Designing a nanobody against a bacterial protein tyrosine phosphatase

The target, a protein tyrosine phosphatase from Gammaproteobacteria, presents a site built from loops and helices, where hydrophobic side chains lie among exposed backbone groups and polar or charged residues. A binder has to cover the greasy parts without leaving buried polar groups unpaired, and it has to do so with side chains that fit the available space.

Target sequence: MFNNILVVCIGNICRSPIGEEILKQALPAKNVTSAGLGALVDKPADENSVTVSANNNLDLTNHVARQITTKMIADNDLILVMEKGHIDAITKLAPAARGKTMLYGHWINKEIPDPYKQSLEAFEHVYGLIDKSAKEWIKRL

Starting nanobody, 113 residues: QVQLQESGGGLVQPGGSLRLSCAASGTILRLFTFGWYRQAPGKERELVASITGYGDTKYAESVEGRFTISRDNVKNTLYLQMNSLKPEDTAMYYCRDAVTESWGQGTQVTVSS

Computed backbone of the complex, before any changes:
């Protein structure tokens, strides 16, 4: 069973904080965290991510961006990434993680695009994809 | 495995410039955070500059305005352009991959007084 779940995007400010919080609230018995491939360490979640999440009753205001490490990869049972290229990147550094690294959007057969520096509408779209994906994961986790 | 190879160090007069290079293999510069660190004899390693996956840069206060970190994602090579060098910049310079926490072997920079 998957108890420790790591949600990963590039910066750990736009996508993975949303993905983390949705799963954390729905699955309180799981240990859900997030990190970035090349994180803006110590930065809060993007203001648009905070705004779109607040409009959906999710509070991201306590988020602090973290850099992914090989220890984090090893310590988690399931690693959920946003894009297929992110699977390749993690597998290149940690080949043993291939069997536990999947797209966050796996069950809806979609990648979750990066809204970084785009409009609030782009963040709303991304939120919708993350939420839809999380609902499928919740059924299975 | 991640392999990091620094080059470009040397002896330079105060006010001079050097460009350090770090050739990386087994990793992807455009996605992960990388940095330059330095260590003078008898001192701890300190962060000089870092660059994130989105290309955001940070600098130590002592080098801001004089040093520039950059990368060439095609060559998978990290750079540190060092201008207006001072004797206190004398140190062994290392590149580092933040994900694997790997270090290079270092390249010596000596700024003669």
């Amino acid at each position: 069973m998957f108890n420790n779940i790591l949600v990963v995007c590039i910066g750990n400010i736009c996508r993975s904080p949303i993905g983390e919080e949705i799963l954390k609230q729905a699955l309180p018995a799981k240990n859900v965290t997030s990190a970035g491939l090349g994180a803006l360490v110590d930065k809060p979640a993007d203001e648009n991510s905070v705004t779109v999440s607040a409009n959906n009753n999710l509070d991201l205001t306590n988020h602090v961006a973290r850099q992914i490490t090989t220890k984090m990869i090893a310590d988690n049972d399931l690693i959920l990434v946003m894009e297929k290229g992110h699977i390749d990147a993690i597998t290149k550094l940690a080949p043993a993680a291939r069997g536990k690294t999947m797209l966050y959007g796996h069950w809806i057969n979609k990648e979750i695009p990066d809204p970084y520096k785009q409009s609030l509408e782009a963040f709303e779209h991304v939120y919708g994809l993350i939420d839809k994906s999380a609902k499928e994961w919740i059924k299975r986790l | 495995q991640v392999q990091l190879q620094e080059s470009g160090g040397g002896l330079v007069q105060p006010g001079g410039s050097l460009r350090l290079s770090c050739a990386a293999s087994g990793t992807i510069l455009r996605l992960f955070t990388f940095g330059w660190y330095r260590q003078a004899p008898g001192k701890e390693r300190e962060l000089v500059a870092s660059i994130t996956g989105y290309g955001d840069t940070k600098y130590a206060e002592s080098v801001e305005g004089r040093f520039t970190i950059s990368r060439d994602n095609v060559k998978n090579t990290l750079y540190l352009q060092m201008n207006s060098l001072k004797p206190e910049d004398t140190a062994m310079y290392y590149c580092r991959d933040a994900v694997t926490e790997s270090w290079g072997q270092g390249t010596q920079v000596t700024v003669s007084s």

All structures here are computed, and every change in binding is a prediction that has not been measured. Residues are numbered sequentially along each chain, without an antibody numbering scheme. Each round mutates the reference, meaning the best design so far, and is judged against it.

1. Is G53E bad news for predicted binding? Yes, very bad news. The binder's Gly53, in CDR2, makes a backbone-to-backbone hydrogen bond with the target's Gly38. With glutamate there, no reliable model of the complex emerges. Such a bond draws two main chains close, and glycine probably suits it by being flexible and having no side chain to accommodate. The starting design remains the reference.

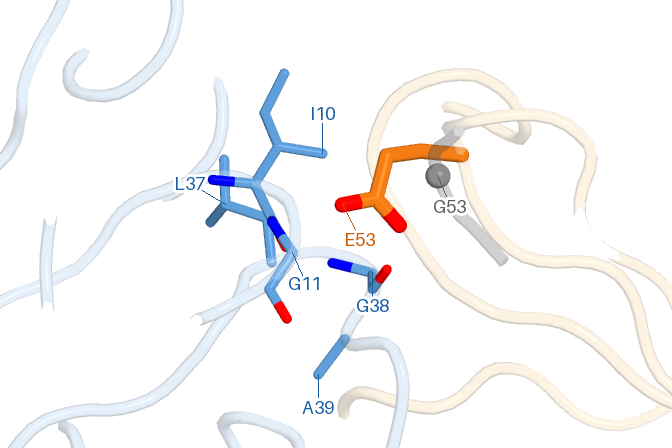
G53E laid onto the earlier design's pose near the target's Ile10, Gly38 and Ala39, with the old side chain gray, the new one orange and target residues blue, as in all close-ups. Throughout, dashed lines are the polar contacts of just the one model drawn; the text goes by what most predictions agree on, which may be fewer bonds.

2. Does V99I weaken or strengthen the modelled association? It weakens it greatly. Val99, in the binder's CDR3, nestles against the target's Ile68, Thr69 and Leu93, while its backbone hydrogen-bonds to that of the target's Thr70. Isoleucine adds just one carbon, yet the variant cannot be placed with confidence. The fit may be so snug that extra bulk disturbs the backbone pairing. Valine stays.

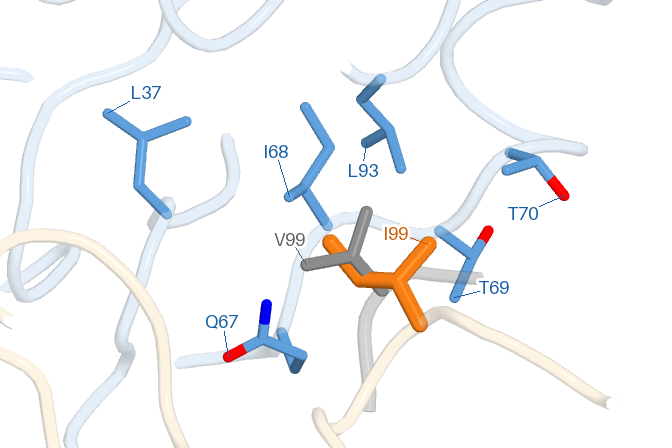
V99I among the target's Ile68, Thr69, Thr70 and Leu93.

3. Is T100Y predicted to be beneficial, detrimental or neutral? Strongly detrimental. The binder's Thr100, also in CDR3, rests against the target's Thr70, a modest contact between small side chains. The tyrosine variant has no dependable bound arrangement. Its ring could be too large for this spot, although the original contact alone does not explain so great a loss. The reference is unchanged.

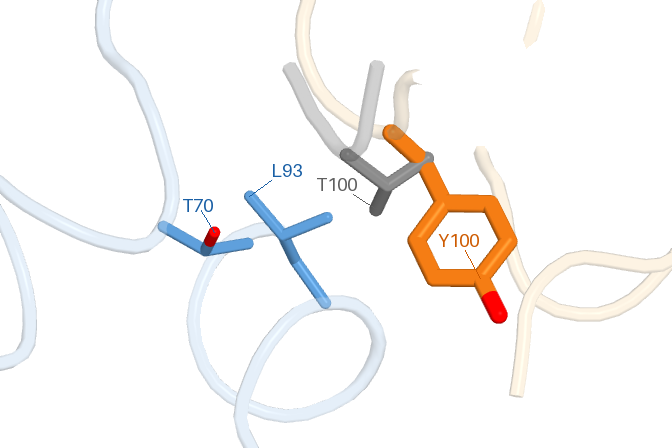
T100Y beside the target's Thr70 and Leu93.

4. Is T33N deleterious to predicted binding? Yes, it is deleterious. Thr33, in the binder's CDR1, hydrogen-bonds to the target's Gln67 and to the backbone of its Ala39. With asparagine, the binding geometry becomes uncertain. An amide can form hydrogen bonds too, but it may miss these partners while offering little nonpolar surface in compensation. The mutation is dropped.

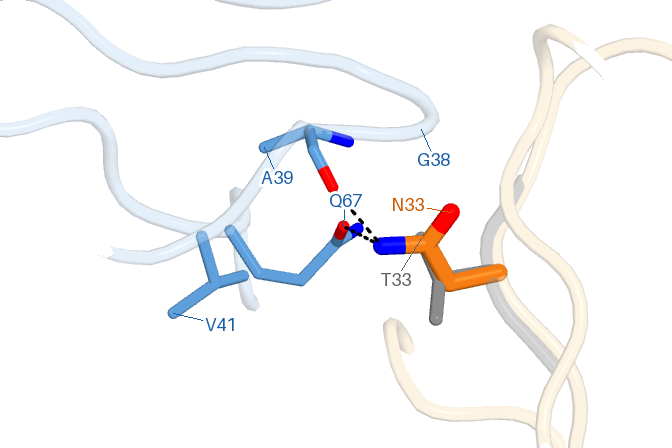
T33N near the target's Gly38, Ala39 and Gln67.

5. Is predicted binding lower or higher after Y54A? Much lower. The binder's Tyr54, in CDR2, lies against the target's Ile10, Gly11, Leu40, Asp114 and Tyr116, and hydrogen-bonds to that aspartate. Alanine removes both ring and hydroxyl, and no convincing complex is modelled. Tyrosine seems well matched to this mixed surface, with a broad face for packing and a polar tip for the carboxylate, so it is retained.

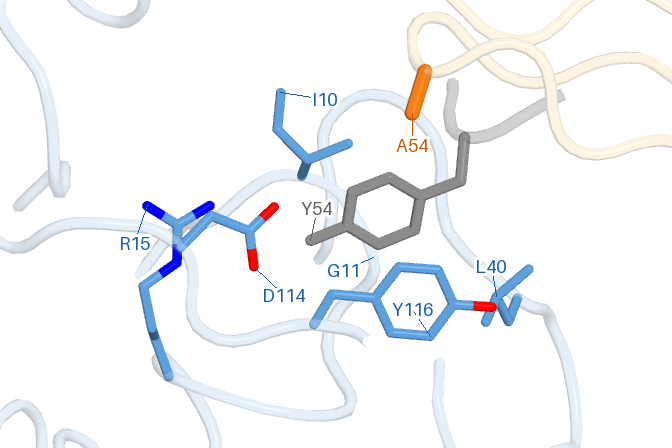
Y54A among the target's Ile10, Leu40, Asp114 and Tyr116.

6. Does I28P hurt or help the computed binding? It hurts. Ile28, in the binder's CDR1, leans on the target's helical residues Ala89 and Lys92. The proline variant finds no trustworthy placement. Proline restricts the backbone and lacks an amide hydrogen, so the cause may be a distorted loop rather than the loss of isoleucine's contacts. The starting design is still the reference.

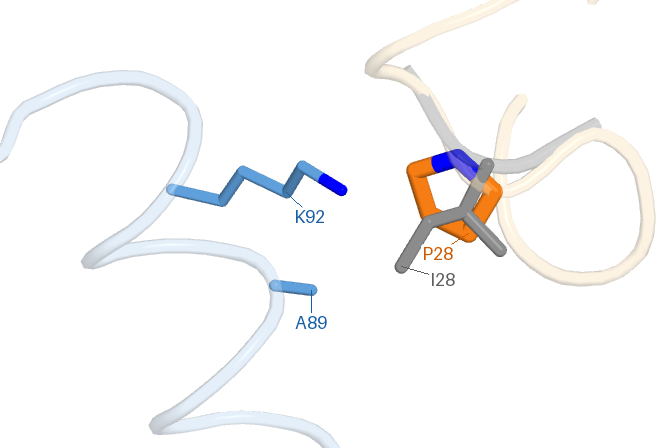
I28P next to the target's Ala89 and Lys92.

7. Is T33L bad news for predicted binding? No, it is very good news. The binder gives up threonine's hydrogen bonds to the target's Ala39 and Gln67, and Leu33 instead presses against the target's Gly38 and Gln67. The binder's Thr52 also gains contact with the target's Leu40. Taken with the asparagine result, this suggests that filling the space with nonpolar atoms is worth more than hydrogen bonding here. Even a polar residue such as glutamine has methylene groups to pack against. The T33L design becomes the reference.

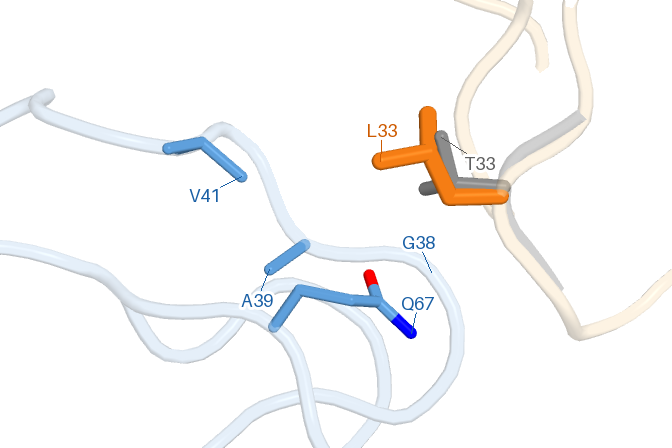
T33L near the target's Gly38, Ala39 and Gln67.

8. Do G26E, L31T, F32I and V99N together weaken or strengthen the modelled association? They weaken it severely. In the binder's CDR1, Gly26 only grazes the target's Lys92 and Leu93, but Leu31 covers its Ile10 and Leu37 and pairs backbones with its Gly38, while Phe32 meets its Leu37, Ala89 and Leu93. In CDR3, Val99 holds the contacts described in round 2. The variant yields no reliable complex. Making these hydrophobic residues smaller or more polar plausibly undermines the packing, but no single mutation can be blamed. None is kept.

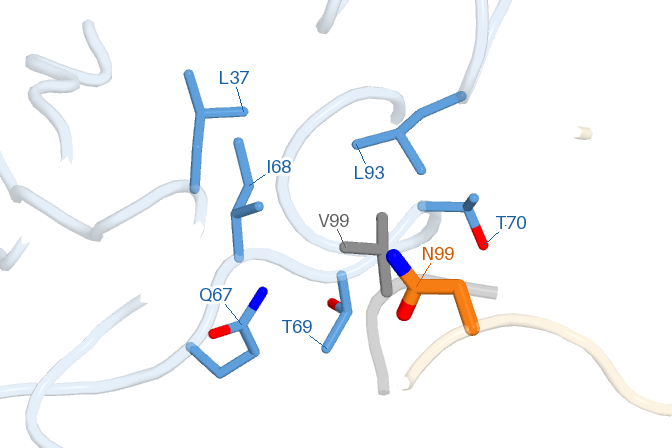
V99N among the target's Ile68, Thr69, Thr70 and Leu93.

9. Is F32Y best described as beneficial, detrimental or neutral for predicted binding? Detrimental, by a wide margin. The binder's Phe32 sits on a wholly nonpolar patch formed by the target's Leu37, Ala89 and Leu93. Adding a hydroxyl leaves the bound position unresolved. Those side chains offer no hydrogen-bonding partner, so the hydroxyl would probably be crowded or stripped of water without recompense. Phenylalanine stays.

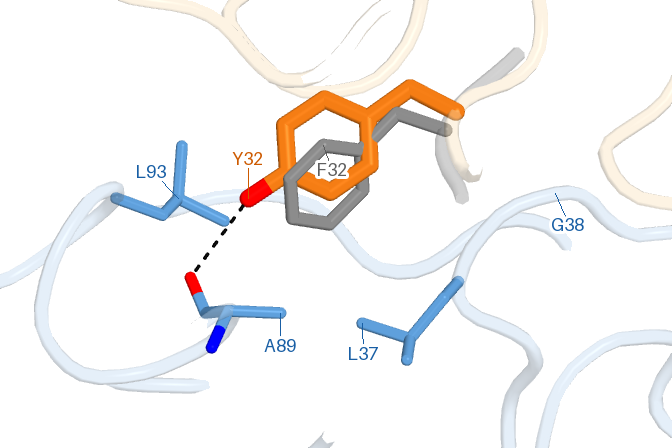
F32Y against the target's Leu37, Ala89 and Leu93.

10. Is D56E deleterious to the computed binding? No, it is advantageous. Asp56, in the binder's CDR2, hydrogen-bonds to the target's Tyr116. Glu56 preserves that bond, adds a salt bridge to the target's Lys117 and packs against its Leu40. The charge is the same, so the likely benefit is reach: one more methylene lets the carboxylate meet the lysine. The reference now carries T33L and D56E.

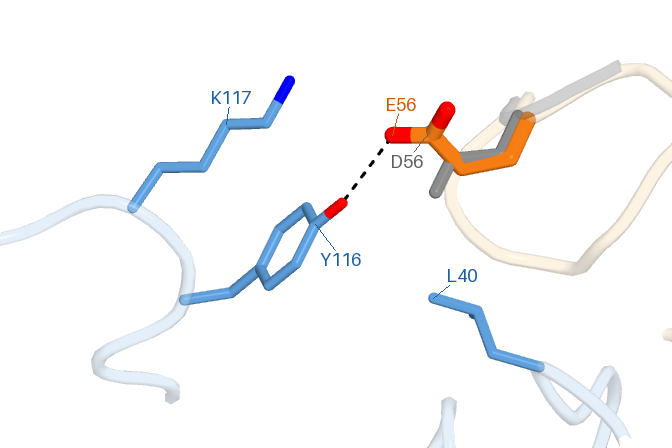
D56E with the target's Leu40, Tyr116 and Lys117.

11. Is predicted binding lower or higher after I28D, L29V, R30G and T52N together? Higher. In the binder's CDR1, Asp28 loses isoleucine's contacts with the target's Ala89 and Lys92, and positions 29 and 30 have no persistent contact before or after. In CDR2, Thr52 rests on the target's Ala39 and Leu40, whereas Asn52 only brushes them and Gly38. Elsewhere, the binder's Glu56 gains packing on the target's Tyr116 and its Thr100 on the target's Leu93, while its Tyr54 loses touch with the target's Gly11. These shifts do not clearly explain the gain, and no one mutation can take the credit, but isoleucine at 28 is evidently dispensable in this combination. All four enter the reference.

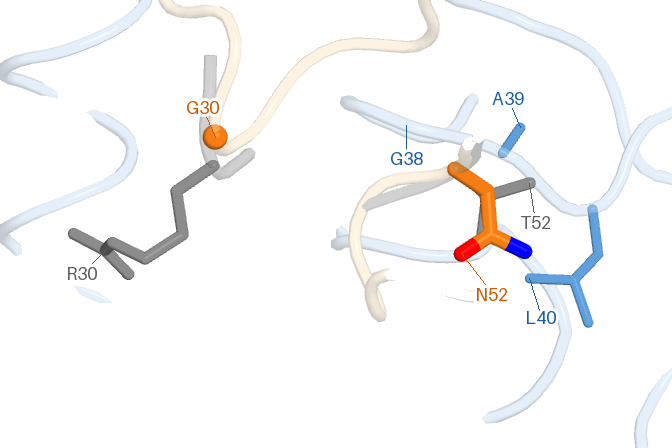
T52N and R30G, shown with the target's Gly38, Ala39 and Leu40.

12. Does G53Y hurt or help predicted binding? It hurts badly. The binder's Tyr53 packs on the target's Ile10 and Gly38, but glycine's backbone hydrogen bond to Gly38 is gone. Other binder residues lose contacts too: Phe32 with the target's Ala89, Leu33 with its Gly38, and Val99 with its Thr69. The ring appears to prop the surfaces apart. As with glutamate, the result suggests there is little room for a side chain, and glycine is retained.

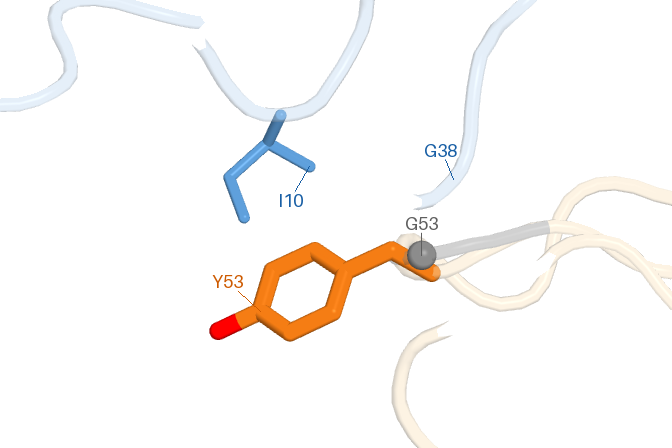
G53Y beside the target's Ile10 and Gly38.

13. Is T27N bad news for the modelled binding? Yes, and the loss is large. Thr27, in the binder's CDR1, makes only glancing contact with the target's Lys92 and Leu93, yet the asparagine variant cannot be positioned reliably. The contacts do not account for this, though threonine might help shape the loop. The reference stands.

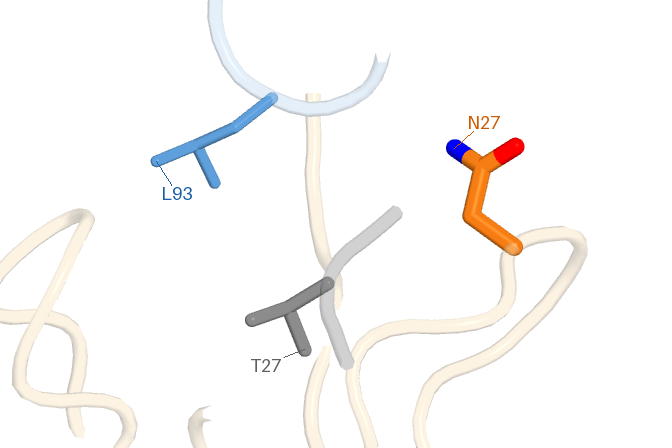
T27N laid onto the earlier design's pose near the target's Leu93.

14. Do G26E, F32N, A98I and E101V together weaken or strengthen the predicted association? They weaken it sharply. The binder's Gly26 and Glu101 are peripheral, skimming the target's Leu93 and Thr69 respectively. Its Phe32 covers the target's Leu37, Ala89 and Leu93, and its Ala98, in CDR3, abuts the target's Gln67. No credible bound model results. An amide on the nonpolar patch is a reasonable suspect, as is extra bulk at 98, but their effects cannot be separated from the others. The set is discarded.

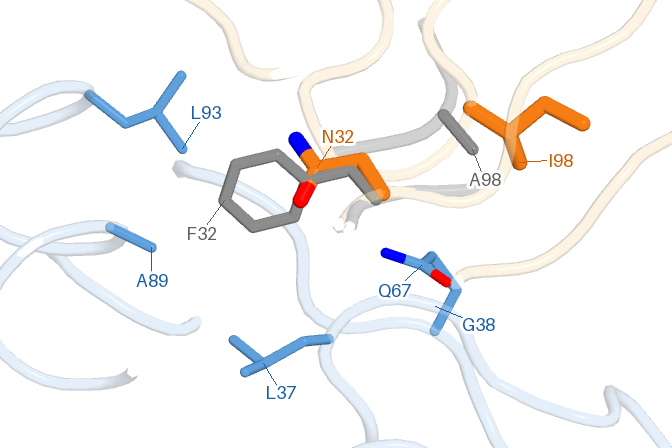
F32N and A98I laid onto the earlier design's pose near the target's Leu37, Gln67, Ala89 and Leu93.

15. Which label suits N52L in the prediction: beneficial, detrimental or neutral? Detrimental. Where the binder's Asn52 lightly touches the target's Gly38, Ala39 and Leu40, Leu52 packs on Leu40. The binder's Glu56 gains contact with that leucine and a salt bridge to the target's Lys43, but loses its hydrogen bond to the target's Tyr116. The binder's Tyr54 also comes off the target's Leu40, and its Leu33 off the target's Gly38. The new hydrophobic contact seems to displace more useful neighboring ones, so asparagine stays.

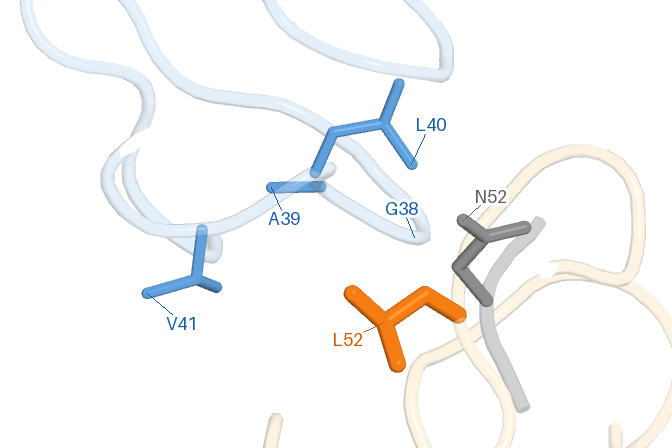
N52L near the target's Gly38, Ala39 and Leu40.

The best design overall is the reference from round 11, carrying I28D, L29V, R30G, T33L, T52N and D56E. It is predicted to bind far better than the starting nanobody, with a confidently modelled interface.

Final sequence: QVQLQESGGGLVQPGGSLRLSCAASGTDVGLFLFGWYRQAPGKERELVASINGYGETKYAESVEGRFTISRDNVKNTLYLQMNSLKPEDTAMYYCRDAVTESWGQGTQVTVSS

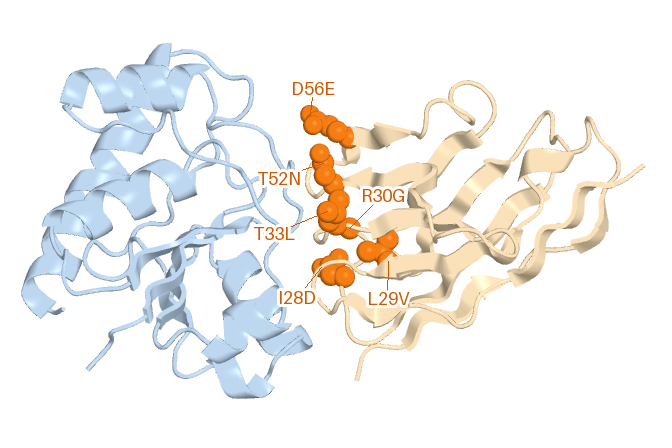
The whole final complex, with the target pale blue, the binder pale orange and the side chains that differ from the start as orange spheres.

The predictions favor a binder that pairs its backbone with the target's Gly38, through Leu31 and Gly53, and with the target's Thr70, through Val99. Around these bonds they favor closely fitted nonpolar side chains: phenylalanine at 32 on the target's Leu37, Ala89 and Leu93, leucine at 33 against its Gly38 and Gln67, and valine at 99 against its Ile68, Thr69 and Leu93. Toward the target's Asp114, Tyr116 and Lys117, they favor tyrosine at binder position 54 for packing and hydrogen bonding, and glutamate at 56 for its longer acidic reach.

On the binder, the predictions argue against bulk at 53, 99 and 100, polar groups at 32 and 33, and removing the ring at 54. Proline at 28, leucine at 52 and asparagine at 27 are also disfavored, a reminder that even a residue at the edge of the interface may not be free to change.